User: The target is the AP complex subunit sigma from Amniota.

Target sequence: MIHFILLFSRQGKLRLQKWYITLPDKERKKITREIVQIILSRGHRTSSFVDWKELKLVYKRYASLYFCCAIENQDNELLTLEIVHRYVELLDKYFGNVCELDIIFNFEKAYFILDEFIIGGEIQETSKKIAVKAIEDSDMLQEEL

Starting minibinder sequence: DERERMKQILERFLRRKDKKIAKKAVRQLIRREGLPASNVRYFMEQMKDKDGDEFFEDLADLLLDYFERKGLPAEILEALFEEAQ

The predicted pose of the binder on its target:
């Protein structure tokens, strides 16, 4: 199960958040500050995966934006990373060179697009099938390298 | 170079920390780019809890990022603020 999703700038400004677990606003803000700091302190060539408390953080940078998804240890981190990629790709296609102001000005649209991939902390079945196929196709192409 | 020109424009027009000028400039950007005018009110509501320095620093970063990502020239940024005064 996905616990939460954060979208934030290189300067650490939160632009979008989705919480699939119930937490007080004080705890959400505390977690957000901690995670943003952890991710922004990492080098550019580090892995997209970070252990944090009982969770795994799956994140990726896209231009000026960071996308972070917190999942449970039994969840598939590669599937999660592919879903992160597809969400940002759709934002970029919809807005054209997506940037922070696009998200701020179109807050409801950005949430609506997110819900096409994730509802109730669960990756939608059609998105999961597409992501699994993309992972499998990548593995089959390794002999071309 | 173009980024530095935009930074100088933003510093020149935002140093007075006049929220009315900033709101007008954002409204003109929204009109120029064909975005809904209601987004000015939404934007200002999202920013109202920030202190004055934080508000203008955030606005400068957002405008700089927007112009760079959309390929807009620094002259357009300058015109938005000149018209807003």
């Amino acid at each position: 199960m996905i616990h939460f999703i954060l979208l934030f700038s290189r300067q650490g400004k939160l632009r979008l958040q989705k919480w699939y677990i119930t937490l007080p606003d004080k705890e959400r803000k505390k977690i957000t500050r901690e995670i943003v700091q952890i991710i922004l302190s990492r080098g550019h060539r580090t892995s997209s995966f970070v252990d944090w408390k009982e969770l795994k953080l799956v994140y990726k940078r896209y231009a000026s934006l960071y996308f972070c998804c917190a999942i449970e240890n039994q969840d598939n981190e590669l599937l999660t990373l592919e879903i992160v990629h597809r969400y940002v790709e759709l934002l970029d296609k919809y807005f054209g060179n997506v940037c922070e102001l696009d998200i701020i000005f179109n807050f409801e649209k950005a949430y609506f697009i997110l819900d096409e991939f994730i509802i109730g902390g669960e990756i939608q079945e059609t998105s999961k099938k597409i992501a699994v196929k993309a992972i499998e196709d990548s593995d089959m192409l390794q002999e071309e390298l | 170079d173009e980024r530095e020109r935009m930074k100088q424009i933003l510093e020149r027009f935002l140093r007075r920390k006049d929220k009315k000028i900033a709101k007008k400039a954002v409204r003109q950007l929204i009109r120029r780019e064909g975005l809904p005018a209601s987004n000015v009110r939404y934007f200002m509501e999202q920013m109202k809890d920030k202190d004055g320095d934080e508000f203008f620093e955030d606005l400068a970063d957002l405008l700089l990022d927007y112009f760079e990502r959309k390929g807009l020239p620094a002259e357009i940024l300058e015109a938005l603020f000149e018209e807003a005064q």

Every verdict on binding is a prediction from a modeled interface, so structures and outcomes alike are computed, not measured.

What does L35V+E54I+L62F do to the binder?

Advisor: It brings a large predicted loss. In the parent sequence, loop residue L35 rests against target F105, E54 forms a salt bridge with target K13, and L62 in helix 4 fits against target E100, L101 and I104. Phenylalanine may crowd that patch, but the mutant has no reliable pose to confirm this.

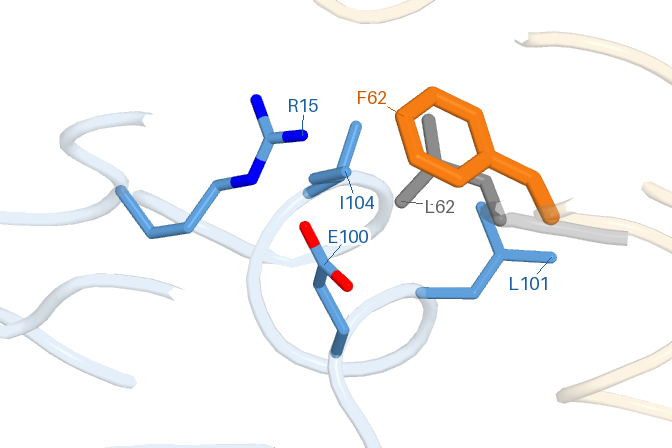
L62F beside target R15, E100, L101 and I104, with the old side chain gray, the new one orange and target residues blue. The close-ups each come from a single predicted structure, whose polar contacts are dashed; some don't hold up in repeat predictions, and the text doesn't count them.

User: How does N39Q+D58M compare with the starting sequence?

Advisor: It underperforms in silico. Binder N39 in helix 3 hydrogen-bonds to the backbone of target F105, while D58 in helix 4 pairs with target R15. The new contacts are uncertain, although neutral methionine cannot keep that salt bridge.

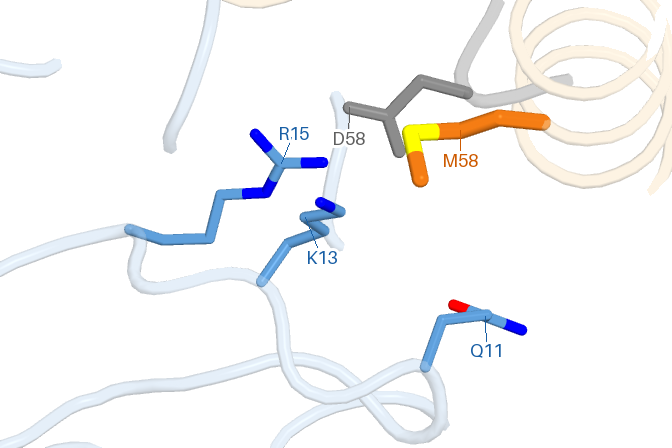
D58M with target Q11, K13 and R15.

User: What about L35I+F43W+K70E?

Advisor: Predicted affinity is far lower. Binder L35 and F43 both touch target F105, and K70 bonds to target D102 and the backbone of F95 and G96. No dependable pose emerges, but reversing the lysine's charge plausibly turns attraction to D102 into repulsion.

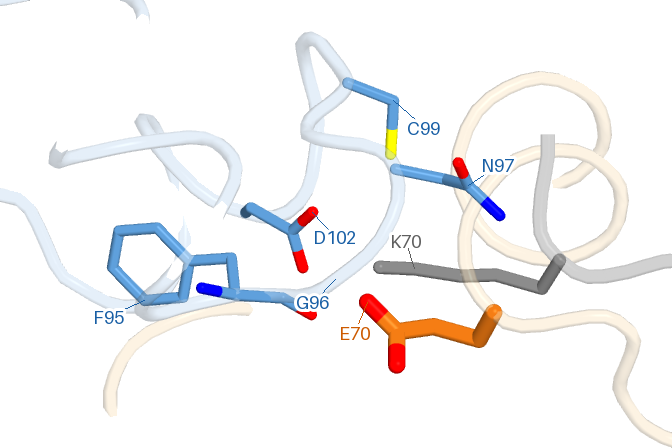
K70E overlaid on the parent pose, near target F95, G96 and D102.

User: And I30T+L35V+L62A?

Advisor: This design is predicted to be severely damaging. Binder I30 and L35 normally help surround target F105, while L62 covers target L101 and I104. All three side chains shrink, which probably leaves those hydrophobic surfaces less buried, though the binder cannot be placed with confidence.

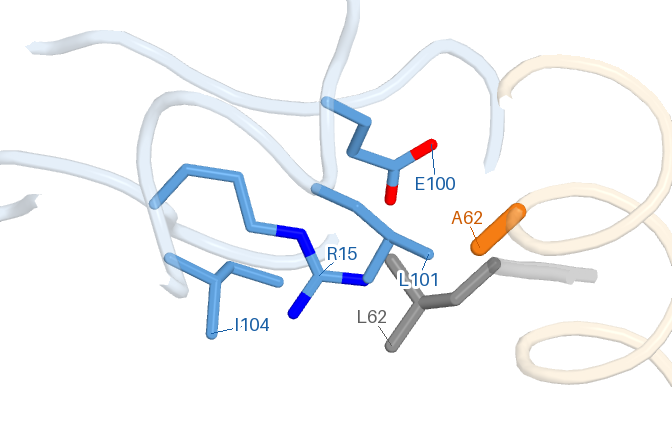
L62A with target E100, L101 and I104.

User: How does L62E+D65N+R69I fare?

Advisor: The predicted effect is strongly negative. In the parent sequence, D65 hydrogen-bonds to target S64 and the E100 backbone, and R69 lies along target N97 and C99. The design alters both and puts a charge where binder L62 meets hydrophobic side chains. With the pose unresolved, any of these could be responsible.

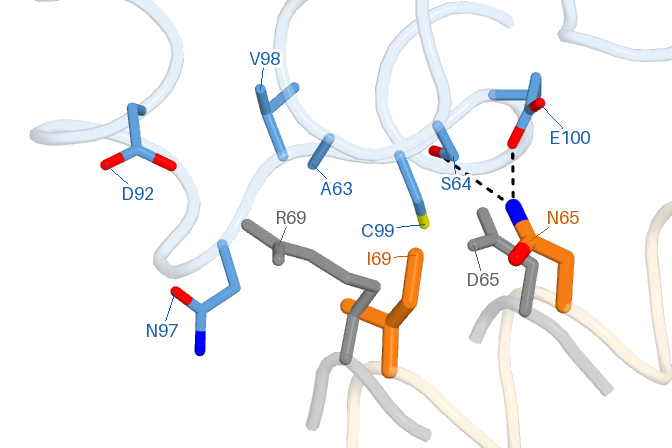
R69I and D65N near target S64, N97, C99 and E100.

User: What happens with D58E+K70Q?

Advisor: It underperforms by a wide margin in silico. Glutamate retains the charge that binder D58 offers target R15, whereas glutamine removes the charge that binder K70 offers target D102. That makes K70Q the likelier cause, an inference made without a trustworthy structure.

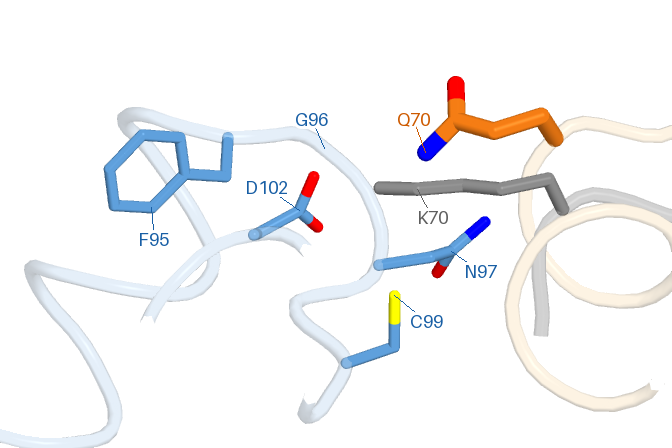
K70Q with target F95, G96 and D102.

User: What is the result for Y42F+D65Q+K70R?

Advisor: A large predicted loss follows. The parent sequence uses Y42 against target F107, D65 at target S64 and K70 at target D102. Arginine stays positive, but its broad tip may not fit where lysine reaches the target backbone. The binding arrangement is uncertain, and the mutations cannot be separated.

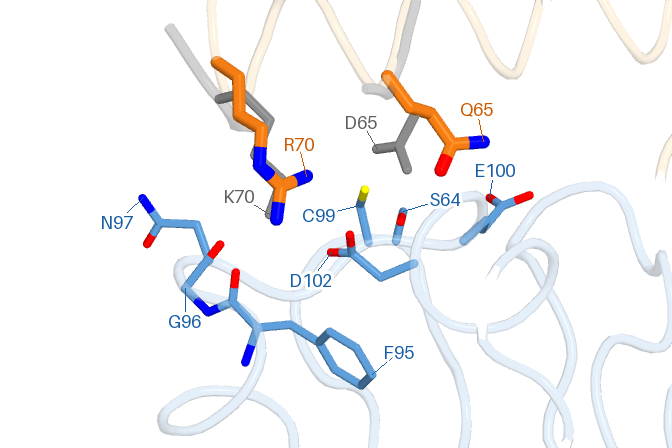
K70R and D65Q overlaid on the parent pose, with target S64, F95, G96 and D102.

User: And N39K+E54L+L62R?

Advisor: Predicted affinity is lower. The binder gives up the acid that pairs with target K13 and adds positive charges at positions facing target F105, L101 and I104. Burying charge there is probably costly, although no convincing pose is available.

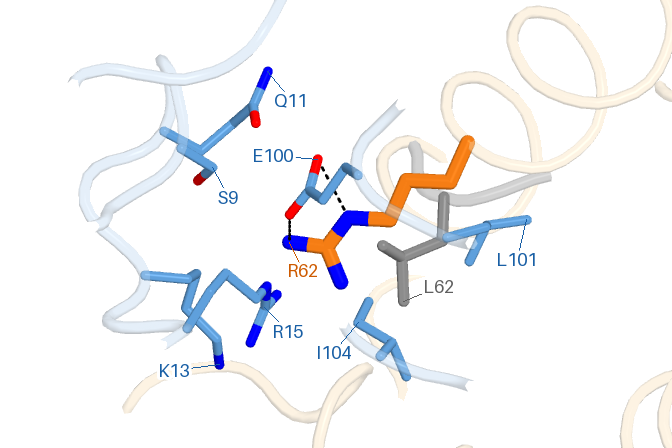
L62R among target R15, E100, L101 and I104.

User: What does G52L+D65E do?

Advisor: It gives a large predicted gain and becomes the parent sequence. Binder E65 keeps the hydrogen bonds to target S64 and the E100 backbone, and its longer side chain now also lies against C99 and E100. Elsewhere, binder Q46 and L62 gain contact with target R15, while F43 leaves target F105 and E54 loses its salt bridge to target K13.

Glutamate's extra reach is a plausible explanation. Binder L52 makes no consistent target contact, but replacing flexible glycine could stabilize helix 4, so neither mutation earns sole credit.

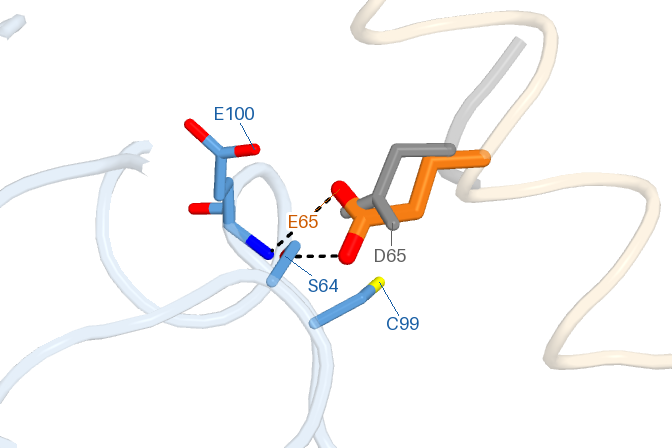
D65E with target S64, C99 and E100.

User: On that background, how does Y42F+K70L do?

Advisor: It is predicted to be highly damaging. In this parent sequence, Y42 touches target F107 and hydrogen-bonds to E108. Phenylalanine lacks the hydroxyl, and leucine cannot reproduce lysine's bonds to target F95, G96 and D102. Those losses may explain why no clear pose appears.

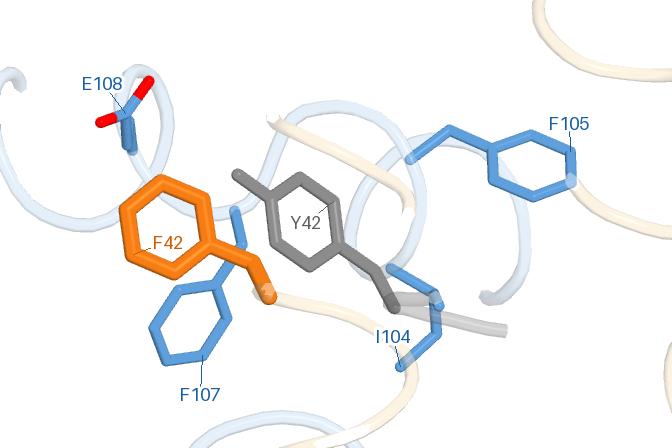
Y42F near target F105, F107 and E108.

User: What about L29M+Y66F?

Advisor: Predicted affinity is much lower. Binder F66 still touches target C99 and L101, and M29 keeps the contact with target F105 while adding L101. Binder F43 regains target F105, but Q46 loses contacts with target L14, R15 and I104. These mixed shifts do not readily explain so large a drop.

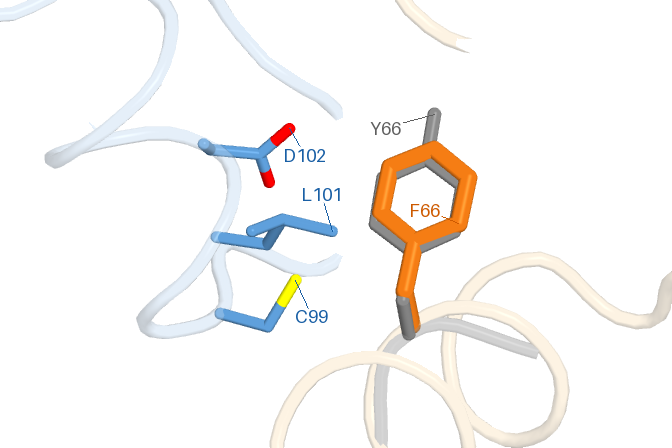
Y66F with target C99, L101 and D102.

User: And N39Q+Y42N?

Advisor: The pair is predicted to be tolerated, with about the same performance, and is not carried forward. Binder Q39 trades the bond to target F105's backbone for packing against F105 and a bond to N106. Binder N42 now bonds to that backbone while retaining tyrosine's contacts with target F107 and E108, so the changes may offset each other.

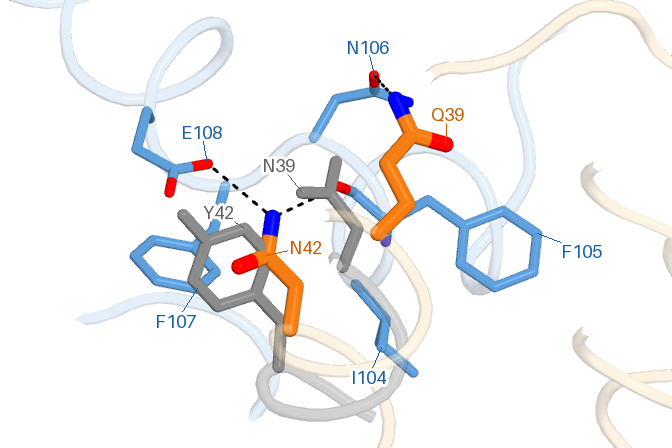
Y42N and N39Q beside target F105, N106, F107 and E108.

User: How does Y42N+K50L+D58E turn out?

Advisor: It outperforms the parent sequence in silico, and all three mutations are kept. Binder N42 again adds packing and a backbone hydrogen bond at target F105, this time with N39 still present. K50L removes a positive charge near target K13, which the leucine only grazes. Binder E58 preserves the salt bridge with target R15, though it also approaches negatively charged E100.

Binder F43 gains contact with target L101 and F105 as well. Closer engagement of F105 and less repulsion at K13 may both contribute.

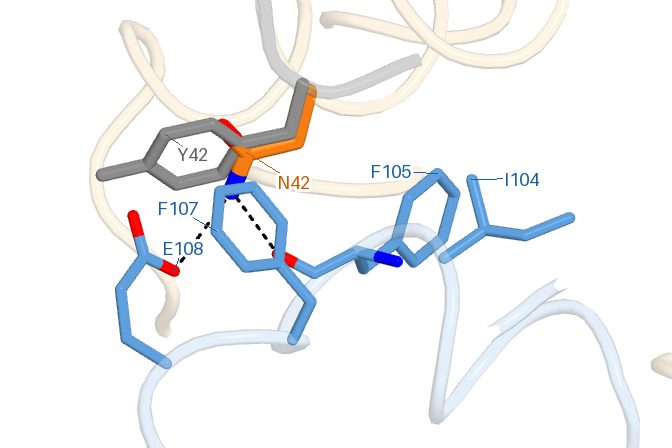
Y42N with target F105, F107 and E108.

User: From there, what does N42Y+L62F+R69L do?

Advisor: Its predicted effect is strongly negative. Binder R69 in the parent sequence hydrogen-bonds to target Y62 and the V98 backbone, which a leucine side chain cannot do. The design also undoes Y42N and enlarges binder L62. Its placement is too uncertain to assign the blame.

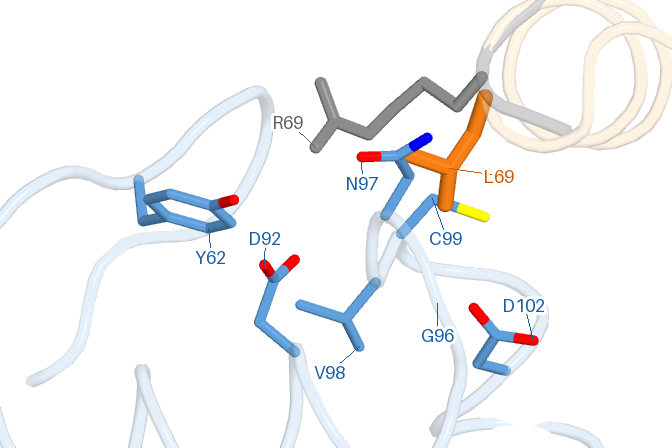
R69L overlaid on the parent pose, near target Y62, N97, V98 and C99.

User: And L29F+E58R+K70Y?

Advisor: This is a large predicted loss. Binder E58 and K70 lose the charges that complement target R15 and D102, and L29 grows bulkier beside target F105. Disrupted charge pairing is a reasonable guess, since the complex has no well-defined geometry.

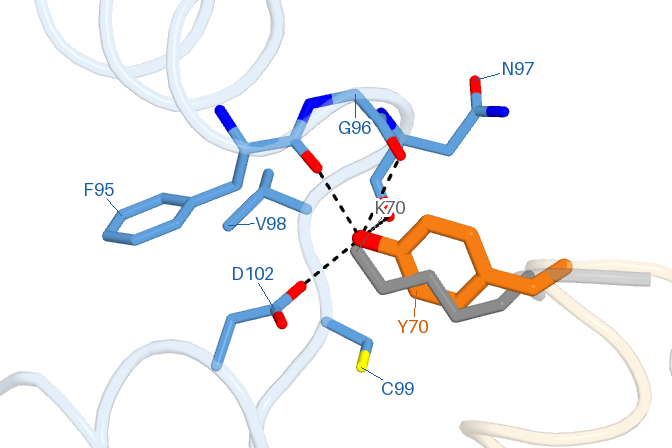
K70Y with target F95, G96 and D102.

User: What happens with L29Y+R69K?

Advisor: It greatly underperforms in silico. Binder Y29 has no stable target contact where leucine touches target F105, and binder L35 loses target F105 and N106. Lysine at binder position 69 keeps the contacts with target N97, V98 and C99 but misses the hydrogen bond to target Y62. Both the thinner cover over F105 and the missing bond could matter.

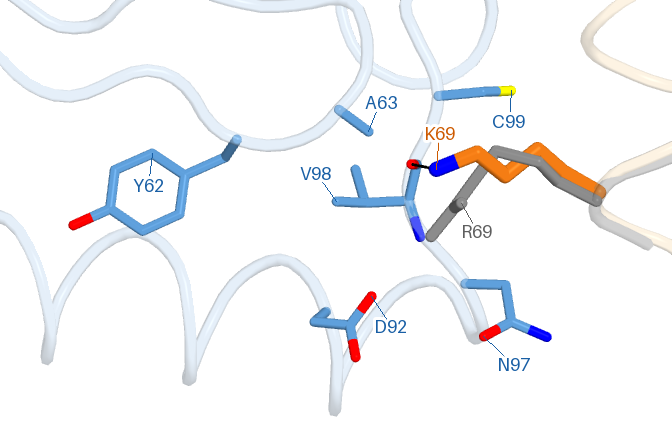
R69K beside target Y62, N97, V98 and C99.

User: How about E58R+E65L+R69Q?

Advisor: Predicted affinity is far lower. Binder R58 finds a hydrogen bond to target Q11, but faces target R15 with a like charge in place of a salt bridge. Binder L65 touches target S64 without hydrogen-bonding to it, and Q69 loses the bonds to target Y62 and V98. Helix 4 appears to need polar partners here as well as contact.

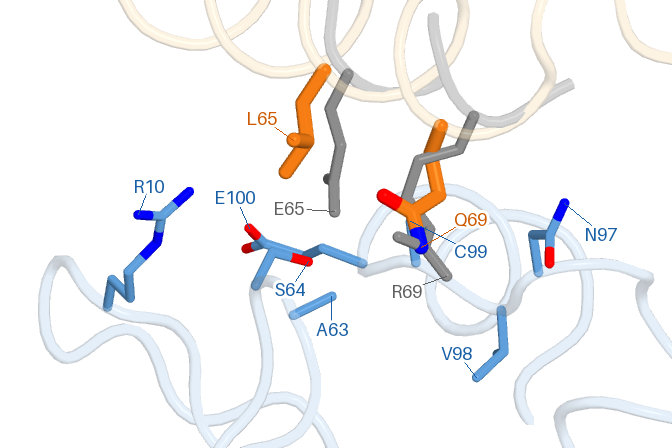
R69Q and E65L with target S64, N97, V98 and C99.

User: What does L62Y+Y66D+K70W give?

Advisor: It is predicted to be very damaging. Binder L62 and Y66 normally share target L101, with Y66 also covering C99. The design enlarges one, makes the other a short acid and removes the lysine paired with target D102. Packing and charge pairing probably both suffer, though the new contacts cannot be established.

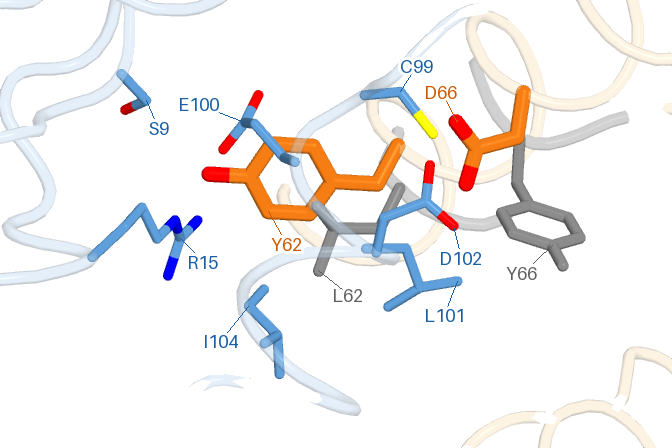
L62Y and Y66D overlaid on the parent pose, near target C99, E100, L101 and I104.

User: And V40A+Q46A+K48A?

Advisor: This design is predicted to be advantageous and becomes the parent sequence. Binder Q46 hydrogen-bonds to target R15 and lies against R15 and I104, whereas alanine merely brushes I104. Binder positions 40 and 48 have no persistent target contact before or after. Meanwhile, binder R69 gains a salt bridge with target D92 and N39 packs against target F105, as L29 leaves F105 and L35 leaves target N106.

The local contacts do not explain the gain. Alanine favors helices, so a steadier helix 3 or a small shift in seating is possible.

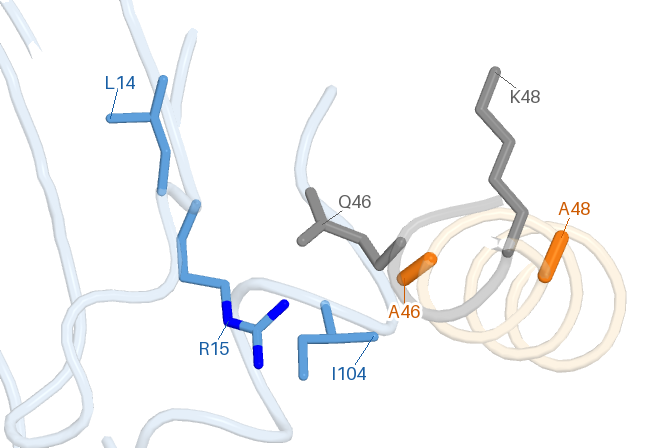
Q46A and K48A with target L14, R15 and I104.

User: Which design is best overall, and what does this target want from a binder?

Advisor: The best carries V40A+Y42N+Q46A+K48A+K50L+G52L+D58E+D65E. It shows a large predicted gain over the start and has a confidently modeled interface.

Its sequence is: DERERMKQILERFLRRKDKKIAKKAVRQLIRREGLPASNARNFMEAMADLDLDEFFEELADLLLEYFERKGLPAEILEALFEEAQ

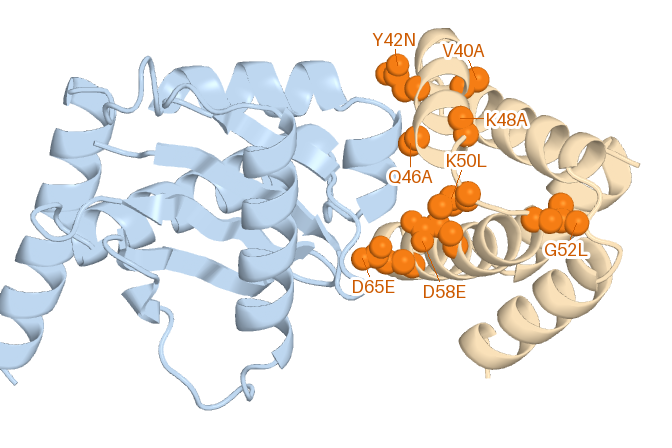
The final complex, with the target pale blue, the binder pale orange and side chains that differ from the start as orange spheres.

The predictions favor hydrophobic cover over target L101, I104 and F105. Binder V26, I30, L35 and F43 surround F105, while F43 and L62 meet L101 and I104, and Y66 covers target C99 and L101. At the edge of this patch, short amides at binder N39 and N42 bond to the F105 backbone, with N42 also reaching target E108.

Along helix 4, the favored pattern is two acids and two bases. Binder E58 pairs with target R15, and E65 bonds to target S64 and the E100 backbone. Binder R69 engages target Y62, D92 and the loop from N97 to C99, while K70 bonds to target D102 and the backbone of F95 and G96.

The predictions disfavor a positive charge at binder position 58, and every design replacing L29, L35, L62, Y66, R69 or K70 underperforms, even with similar side chains. Since all mutations come in combinations, these warnings apply to groups of changes and prove no single residue essential. The predicted gains come from keeping that core and those charges while lengthening the acids, shortening position 42, removing a like charge near target K13 and placing helix-friendly residues away from the main contacts.